The starting design, an antibody Fv, sat over the active-site loop of bacterial thioredoxin, with its heavy chain on one flank and its light chain on the other. All structures and outcomes described here were model-based predictions, not experimental measurements. Residues are numbered sequentially along each chain.

Thioredoxin: MGAVAELTGASFEQDVLKSEVPVLVDFWAPWCGPCRHIAPVVEELALENGESVKVAKVNIDDHPGIAESYGISSIPTLMVFKAGDVVERLVGVQPKQRMQEVLDAAKG

Starting design: VH: EVQLQQSGAELVRPGALVKLSCKASGFTITGSFIHWVKQRPEQGLEWIGWIRAGFRMLIYDPRFRGKASITADTSSNTAYLQLSSLTSEDAAVYYCATSLSKPTQPMSYWGQGTTLTVSA VL: DIQMTQSPSSLFASLGGKVTITCKASQDVDDDVAWFQHKPGKGPRLLIHYASNLAPGIPSRFSGSGSGRDYSFSISNLEPEDIATYYCLQSYWILTFGGGTKLEIK

Predicted starting complex, target first:
Amino acid sequence: MGAVAELTGASFEQDVLKSEVPVLVDFWAPWCGPCRHIAPVVEELALENGESVKVAKVNIDDHPGIAESYGISSIPTLMVFKAGDVVERLVGVQPKQRMQEVLDAAKG
Amino acid sequence: EVQLQQSGAELVRPGALVKLSCKASGFTITGSFIHWVKQRPEQGLEWIGWIRAGFRMLIYDPRFRGKASITADTSSNTAYLQLSSLTSEDAAVYYCATSLSKPTQPMSYWGQGTTLTVSA
Amino acid sequence: DIQMTQSPSSLFASLGGKVTITCKASQDVDDDVAWFQHKPGKGPRLLIHYASNLAPGIPSRFSGSGSGRDYSFSISNLEPEDIATYYCLQSYWILTFGGGTKLEIK
């Protein structure tokens, strides 16, 4: 239900790679304390940016193939996709302001 | 029956390198967390790091970076701990442990431990 | 680096009694705290996970509680088999053991 969509292998192509707006993807896992810590912040970003971006998450335990395809070796990792390409990669916990800055840059 | 079988005791010289093994049975290490823990009587338990081989994920306690190298061989279902530039401070019992793929029960299965002695 | 400050470092208790051990984390660890029993010559044994959940096969006389930074572990109806060293562990990030508590029983 939240503003942050949970991605599957099937939905990743349609909702991220073929998206007409930038997509922030949160790579996470339930066992990752810092991932859970930033989840409310990622939700805030989704709500505050409205339809100008999409915000989604990938549980790497459920979708290891996606994680491998993008070289996810540390979590949390946030990636910004624009027109199917990764335009930013943020590894580890980041301040909300930094996340917003990379989203703003992608909107341009 | 989940089991972790560790290699036998090691006696090594200062400055040398040693590689300890931890062979898993009853599960595959590919999707599992394999941890290494150092135990010295006066220092208690110290977590070294874990590897998750199929996910290509590897995390160390910063105090062990440069000292420890954790690897795994999924074909032999075995994890390894390599220790370099050995000193008397490295003499300890080393355990491997696993939470399988269920991280909510950290280190629920343990190996028998490997005693490492460093002698001049 | 998250520190786990475990108290006390040692304690004596009587058979049938109750003991309580505490761990204070240097930051909120979101209940990612486990408790282990360690006897000489054996690998540690998981007793409690996620602050208060008994591990499989562990008797209910072991219990855990706490939240945020402050966690407690208790053993009631002490038995001779409970002579051991007990450790807390945070698994929120970069797993860290507490310093341990040696339990002696008269």

Heavy-chain F33, W50 and P103 surrounded target W31, while heavy-chain R52 formed a salt bridge with target D61. Heavy-chain F55 lay against target I60, D61 and P64, and heavy-chain M57 against target I60, S73 and S74. Light-chain Y92 and W93 covered target G33 and P34, and light-chain D30 and D32 both paired with target R36. Each mutant was compared with its parent, the best design up to that point.

The first mutant combined heavy-chain R52S with light-chain D30T and Y92S. The old residues had bridged to target D61 and R36 and hydrogen-bonded to the G33 backbone, respectively. Relative to the parent, the swaps seemed to strongly disfavor complex formation. No reliable pose emerged, perhaps because two salt bridges and an aromatic surface had been removed together.

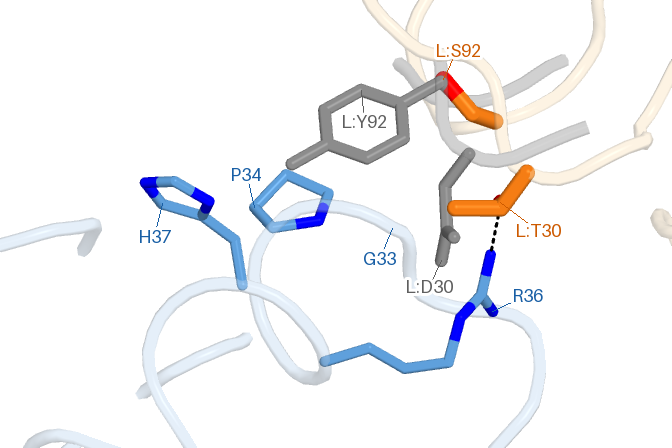
Light-chain Y92S and D30T near target G33, P34, R36 and H37, with old side chains gray, new ones orange and target residues blue. These views use one predicted model apiece and draw its polar contacts as dashes; some don't hold up in repeat predictions, and the text doesn't count them.

Heavy-chain G31Y and P103R replaced a glycine with no steady contact and a proline that rested on target W31. The computed outcome was strongly positive for binding, and this mutant became the parent. The new tyrosine packed against target P64 and E68 and hydrogen-bonded to E68, whereas the arginine found no steady partner. Light-chain W93 also gained contact with target W31 and C32. An aromatic ring reaching unused helix surface was the likelier source of the gain, although neither swap was tried alone.

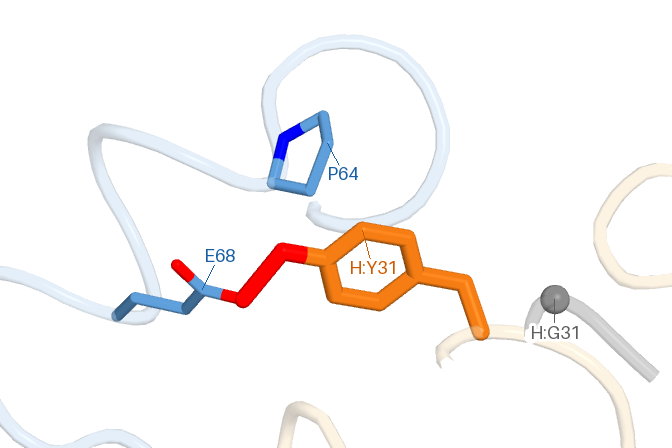
Heavy-chain G31Y beside target P64 and E68.

Heavy-chain M57K and L100E came next. M57 had lain against target I60 and the I72–I75 loop, while L100 had no steady contact. When introduced, the pair severely impaired predicted binding. The pose shifted, the lysine met only target W31, and heavy-chain Y31 left target P64 and E68. A charged tip probably suited this partly nonpolar patch poorly.

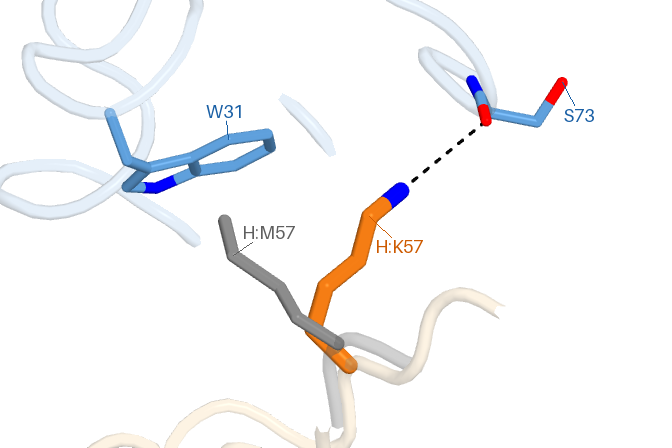
Heavy-chain M57K near target W31 and S73, with the old binder laid onto the new pose.

Heavy-chain R52M removed the arginine paired with target D61, and light-chain V29L altered a residue that grazed target R36. Given these swaps, the binder was expected to bind about as well as before, and the parent was kept. The methionine settled against target W31, the leucine made no steady contact, and heavy-chain K102 formed a salt bridge to target D61. That substitute pairing may have offset the loss.

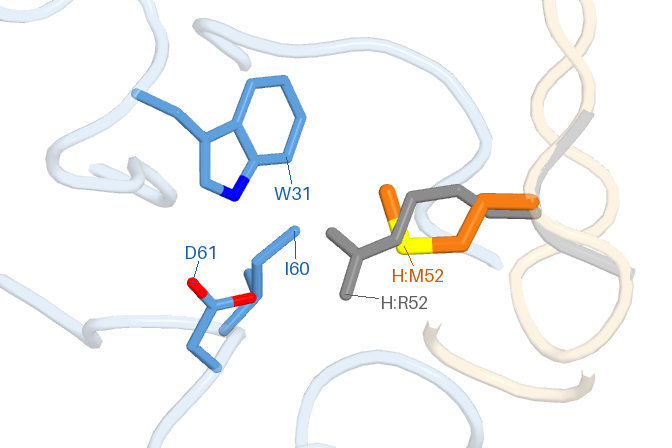
Heavy-chain R52M among target W31, I60 and D61.

Heavy-chain G54H and M57W were joined by light-chain V29E. The glycine had brushed target E68, the methionine had covered I60 and the I72–I75 loop, and the valine had skimmed R36. The mutant showed a large loss in predicted affinity. Yet the histidine reached target P64, and the tryptophan kept the methionine's contacts while adding W31 and hydrogen bonds to the I72 and S73 backbone. The glutamate had no steady partner. Heavy-chain Y31 lost its hold on target E68, which may have outweighed the additions.

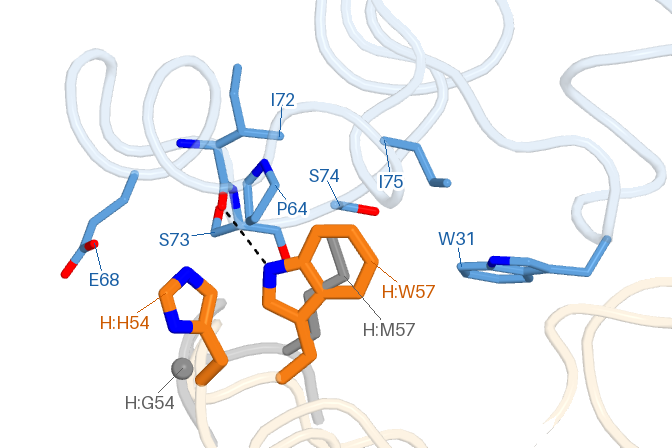
Heavy-chain M57W and G54H with target W31, P64, E68 and I72–I75.

Heavy-chain M57K, again replacing the methionine on target I60 and I72–I75, was then paired with light-chain W93D. The tryptophan had spanned target W31, C32, P34 and I75. Of parent and mutant, the better predicted binder was the parent, by far. The aspartate scarcely reached target P34, the lysine lay on W31, and the shifted pose pulled heavy-chain Y31 off its site. A new salt bridge from heavy-chain R56 to target E68 apparently could not compensate for putting charges on two packing surfaces.

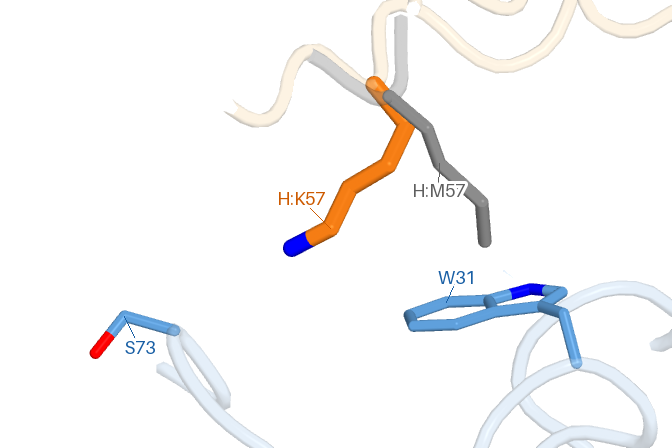
Heavy-chain M57K with target W31 and S73, the old binder superimposed on the new pose.

Heavy-chain F33Y, G54A and S101L changed a ring lying on target W31, a glycine at the edge of E68 and a serine without steady contact. Together they seemed to weigh heavily against complex formation in the model. No dependable pose was found. All three added bulk, so crowding was possible, but there were no contacts to confirm it.

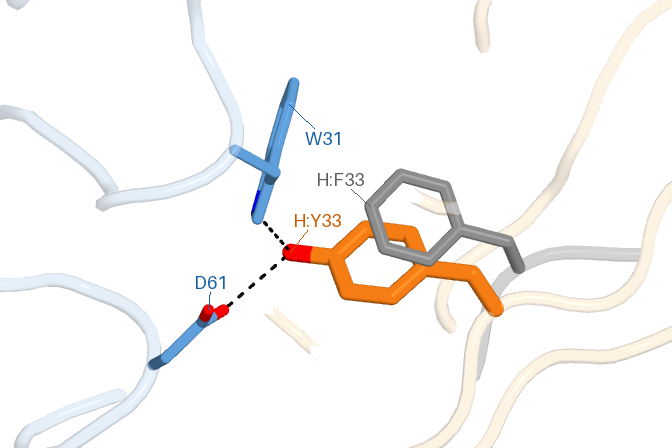
Heavy-chain F33Y near target W31 and D61.

Heavy-chain Y31S and light-chain W93F shrank two aromatics, one on target P64 and E68, the other across W31, C32, P34 and I75. The computed result was sharply negative for binding. The serine made no steady contact and the phenylalanine retained only target P34, suggesting that the smaller side chains lacked the necessary reach.

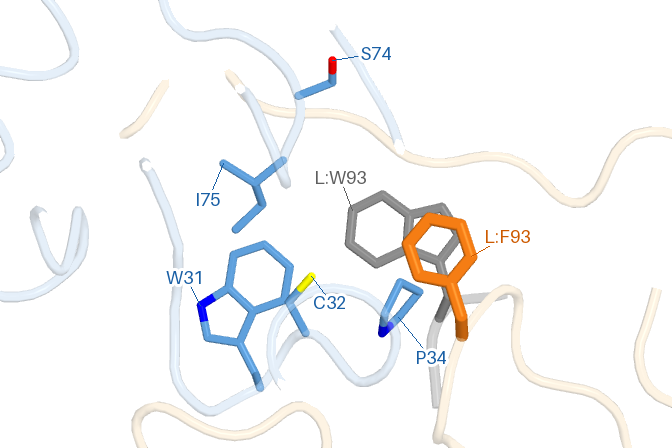
Light-chain W93F with target W31, C32, P34, S74 and I75.

Heavy-chain L58I and light-chain N53K and L95S involved no residue in steady contact with the target. Once introduced, they improved predicted binding, and all three passed into the new parent. None of the replacements engaged the target either, so the contacts did not explain the gain.

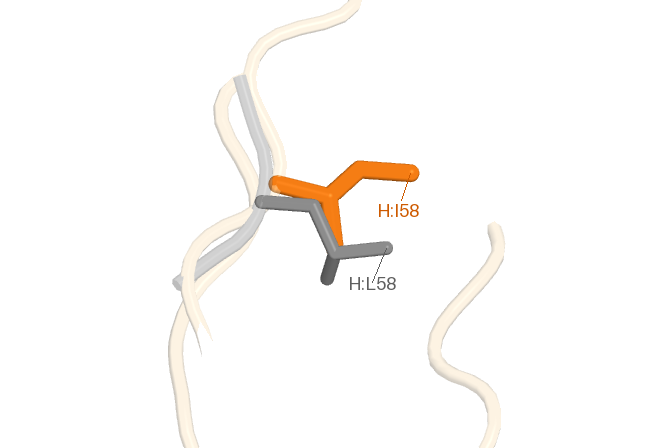
Heavy-chain L58I, with no target residue close enough to be drawn.

Heavy-chain R56F accompanied light-chain D30G and Y92N. R56 had lightly touched target S73, D30 had paired with R36, and Y92 had covered G33 and P34. With these swaps, the binder was expected to bind much worse. The phenylalanine remained marginal and the glycine lost the salt bridge. The asparagine kept the backbone-to-backbone hydrogen bond with target G33 but gave up a second bond there and the P34 contact. The backbone link alone apparently did not suffice.

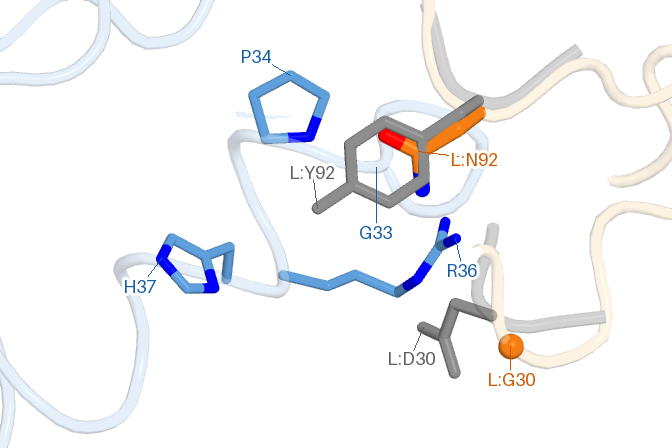
Light-chain Y92N and D30G near target G33, P34, R36 and H37.

Heavy-chain Y31R and R52A and light-chain D32H replaced the partners of target P64 and E68, of D61, and of R36, respectively. Predicted affinity fell far below the parent's, and the model settled on no trustworthy pose. Because heavy-chain R52 had been exchanged earlier without evident cost, the loss of its salt bridge was unlikely to be the whole explanation.

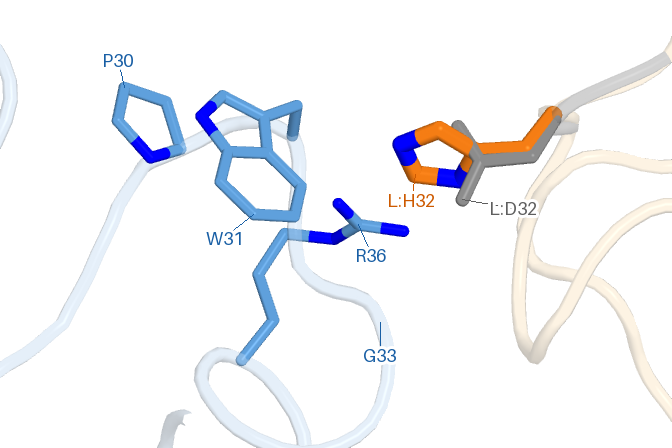
Light-chain D32H near target P30, W31, G33 and R36, with the mutant laid onto the earlier design's pose.

Heavy-chain F33V and M57Y altered the ring on target W31 and the methionine, which in this parent rested on target S73 and S74. Of the two designs, the parent was predicted to be much the better binder. The mutant had no convincing pose. Valine may have covered the target tryptophan poorly, and tyrosine may have fitted less readily than flexible methionine.

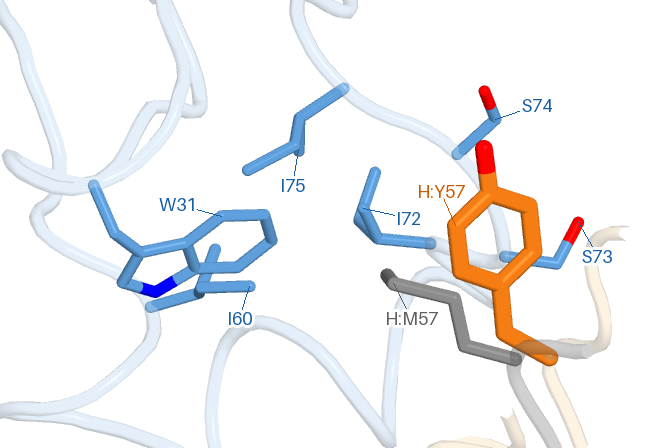
Heavy-chain M57Y near target W31, I60 and I72–I75, with the mutant placed on the earlier design's pose.

Heavy-chain F33Y returned alongside light-chain W93I. Both old residues had touched target W31, and the light-chain tryptophan had also covered C32, P34 and I75. Compared with the parent, the pair appeared to greatly disfavor the modelled complex. The pose was again uncertain. Isoleucine, though nonpolar, probably could not replace the broad indole face, and the added hydroxyl's role remained unresolved.

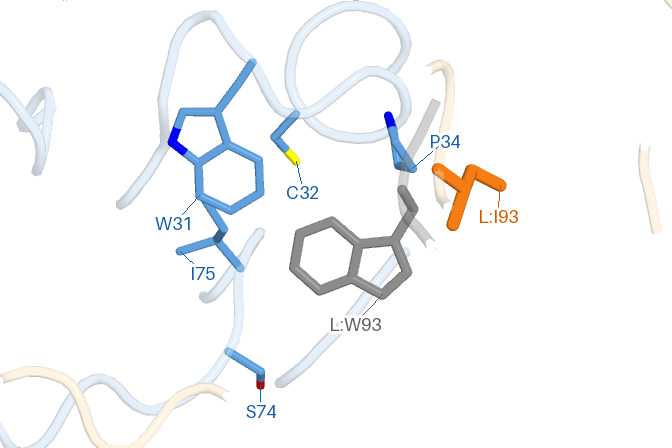
Light-chain W93I with target W31, C32, P34, S74 and I75.

Heavy-chain F33M and K102I replaced residues lying against target W31 and D61, respectively. The computed effect on binding was strongly negative. Both new side chains packed on target W31, yet this plausibly made a poor trade for an aromatic ring and a positive charge beside D61.

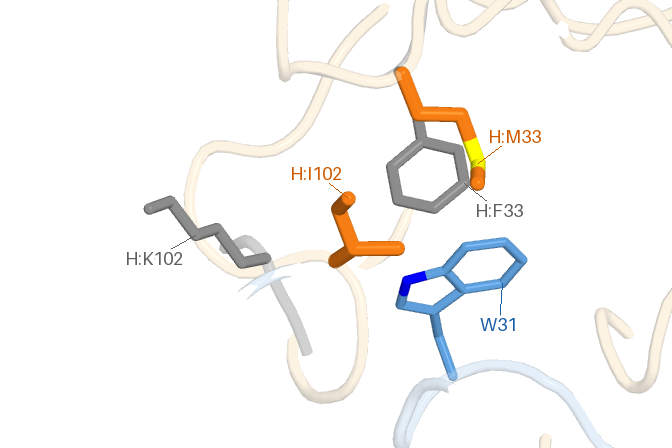
Heavy-chain K102I and F33M around target W31, with the old binder laid onto the new pose.

Light-chain D32S and I94T changed an aspartate paired with target R36 and an isoleucine with no steady contact. When introduced, they improved predicted binding, and both were kept. The serine hydrogen-bonded to target R36, while the threonine stayed clear of the target. With light-chain D30 still supplying a salt bridge, a small neutral partner may have served as well as a second acid, although the gain could not be assigned to either swap.

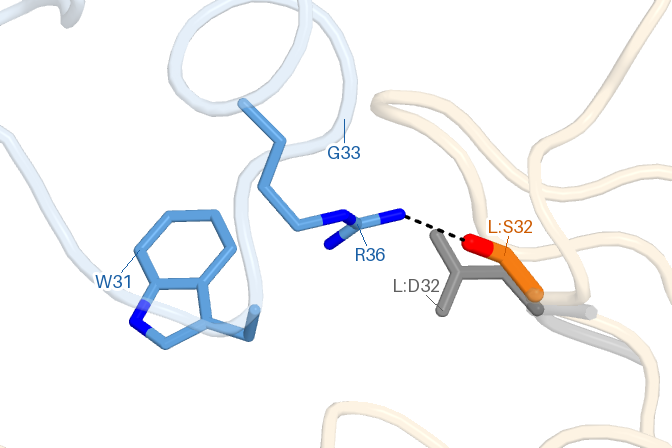
Light-chain D32S near target W31, G33 and R36.

This mutant was the best overall, with a confidently modelled interface and far better predicted binding than the start. It carried heavy-chain G31Y, L58I and P103R and light-chain D32S, N53K, I94T and L95S. Heavy-chain R103, at first without a partner, now lay on target P30 and formed a salt bridge with D62.

Final design: VH: EVQLQQSGAELVRPGALVKLSCKASGFTITYSFIHWVKQRPEQGLEWIGWIRAGFRMIIYDPRFRGKASITADTSSNTAYLQLSSLTSEDAAVYYCATSLSKRTQPMSYWGQGTTLTVSA VL: DIQMTQSPSSLFASLGGKVTITCKASQDVDDSVAWFQHKPGKGPRLLIHYASKLAPGIPSRFSGSGSGRDYSFSISNLEPEDIATYYCLQSYWTSTFGGGTKLEIK

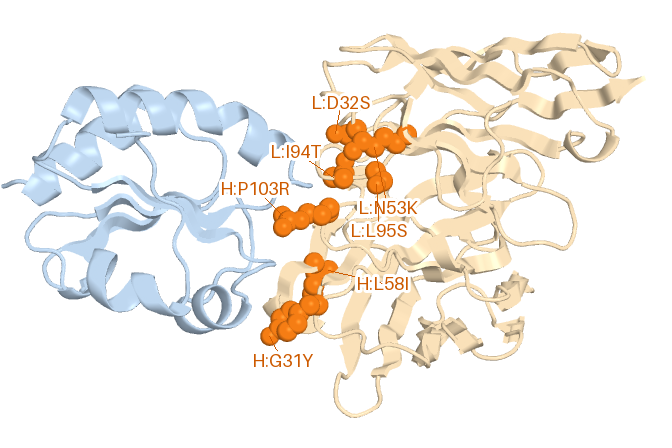
The final complex, with the target pale blue, the binder pale orange and side chains that differ from the start as orange spheres.

The predictions favored aromatic cover over the target's W31–P34 loop, provided by heavy-chain F33 and W50 and light-chain Y92 and W93. They also favored a tyrosine at heavy-chain 31 against target P64 and E68, with heavy-chain F55 on the adjoining I60, P64 and A67 surface and a flexible, uncharged methionine at heavy-chain 57 beside target S73 and S74. Around this core, target D61 and D62 suited basic partners, here heavy-chain R52, K102 and R103, while target R36 suited an acid at light-chain 30 and a small hydrogen-bonding residue at light-chain 32.

The designs predicted to fare worst included those that shrank the central aromatics, added a hydroxyl to heavy-chain F33, put charge or extra bulk at heavy-chain 57, or removed the acid at light-chain 30. Since swaps always came in groups, these preferences were inferences rather than isolated effects.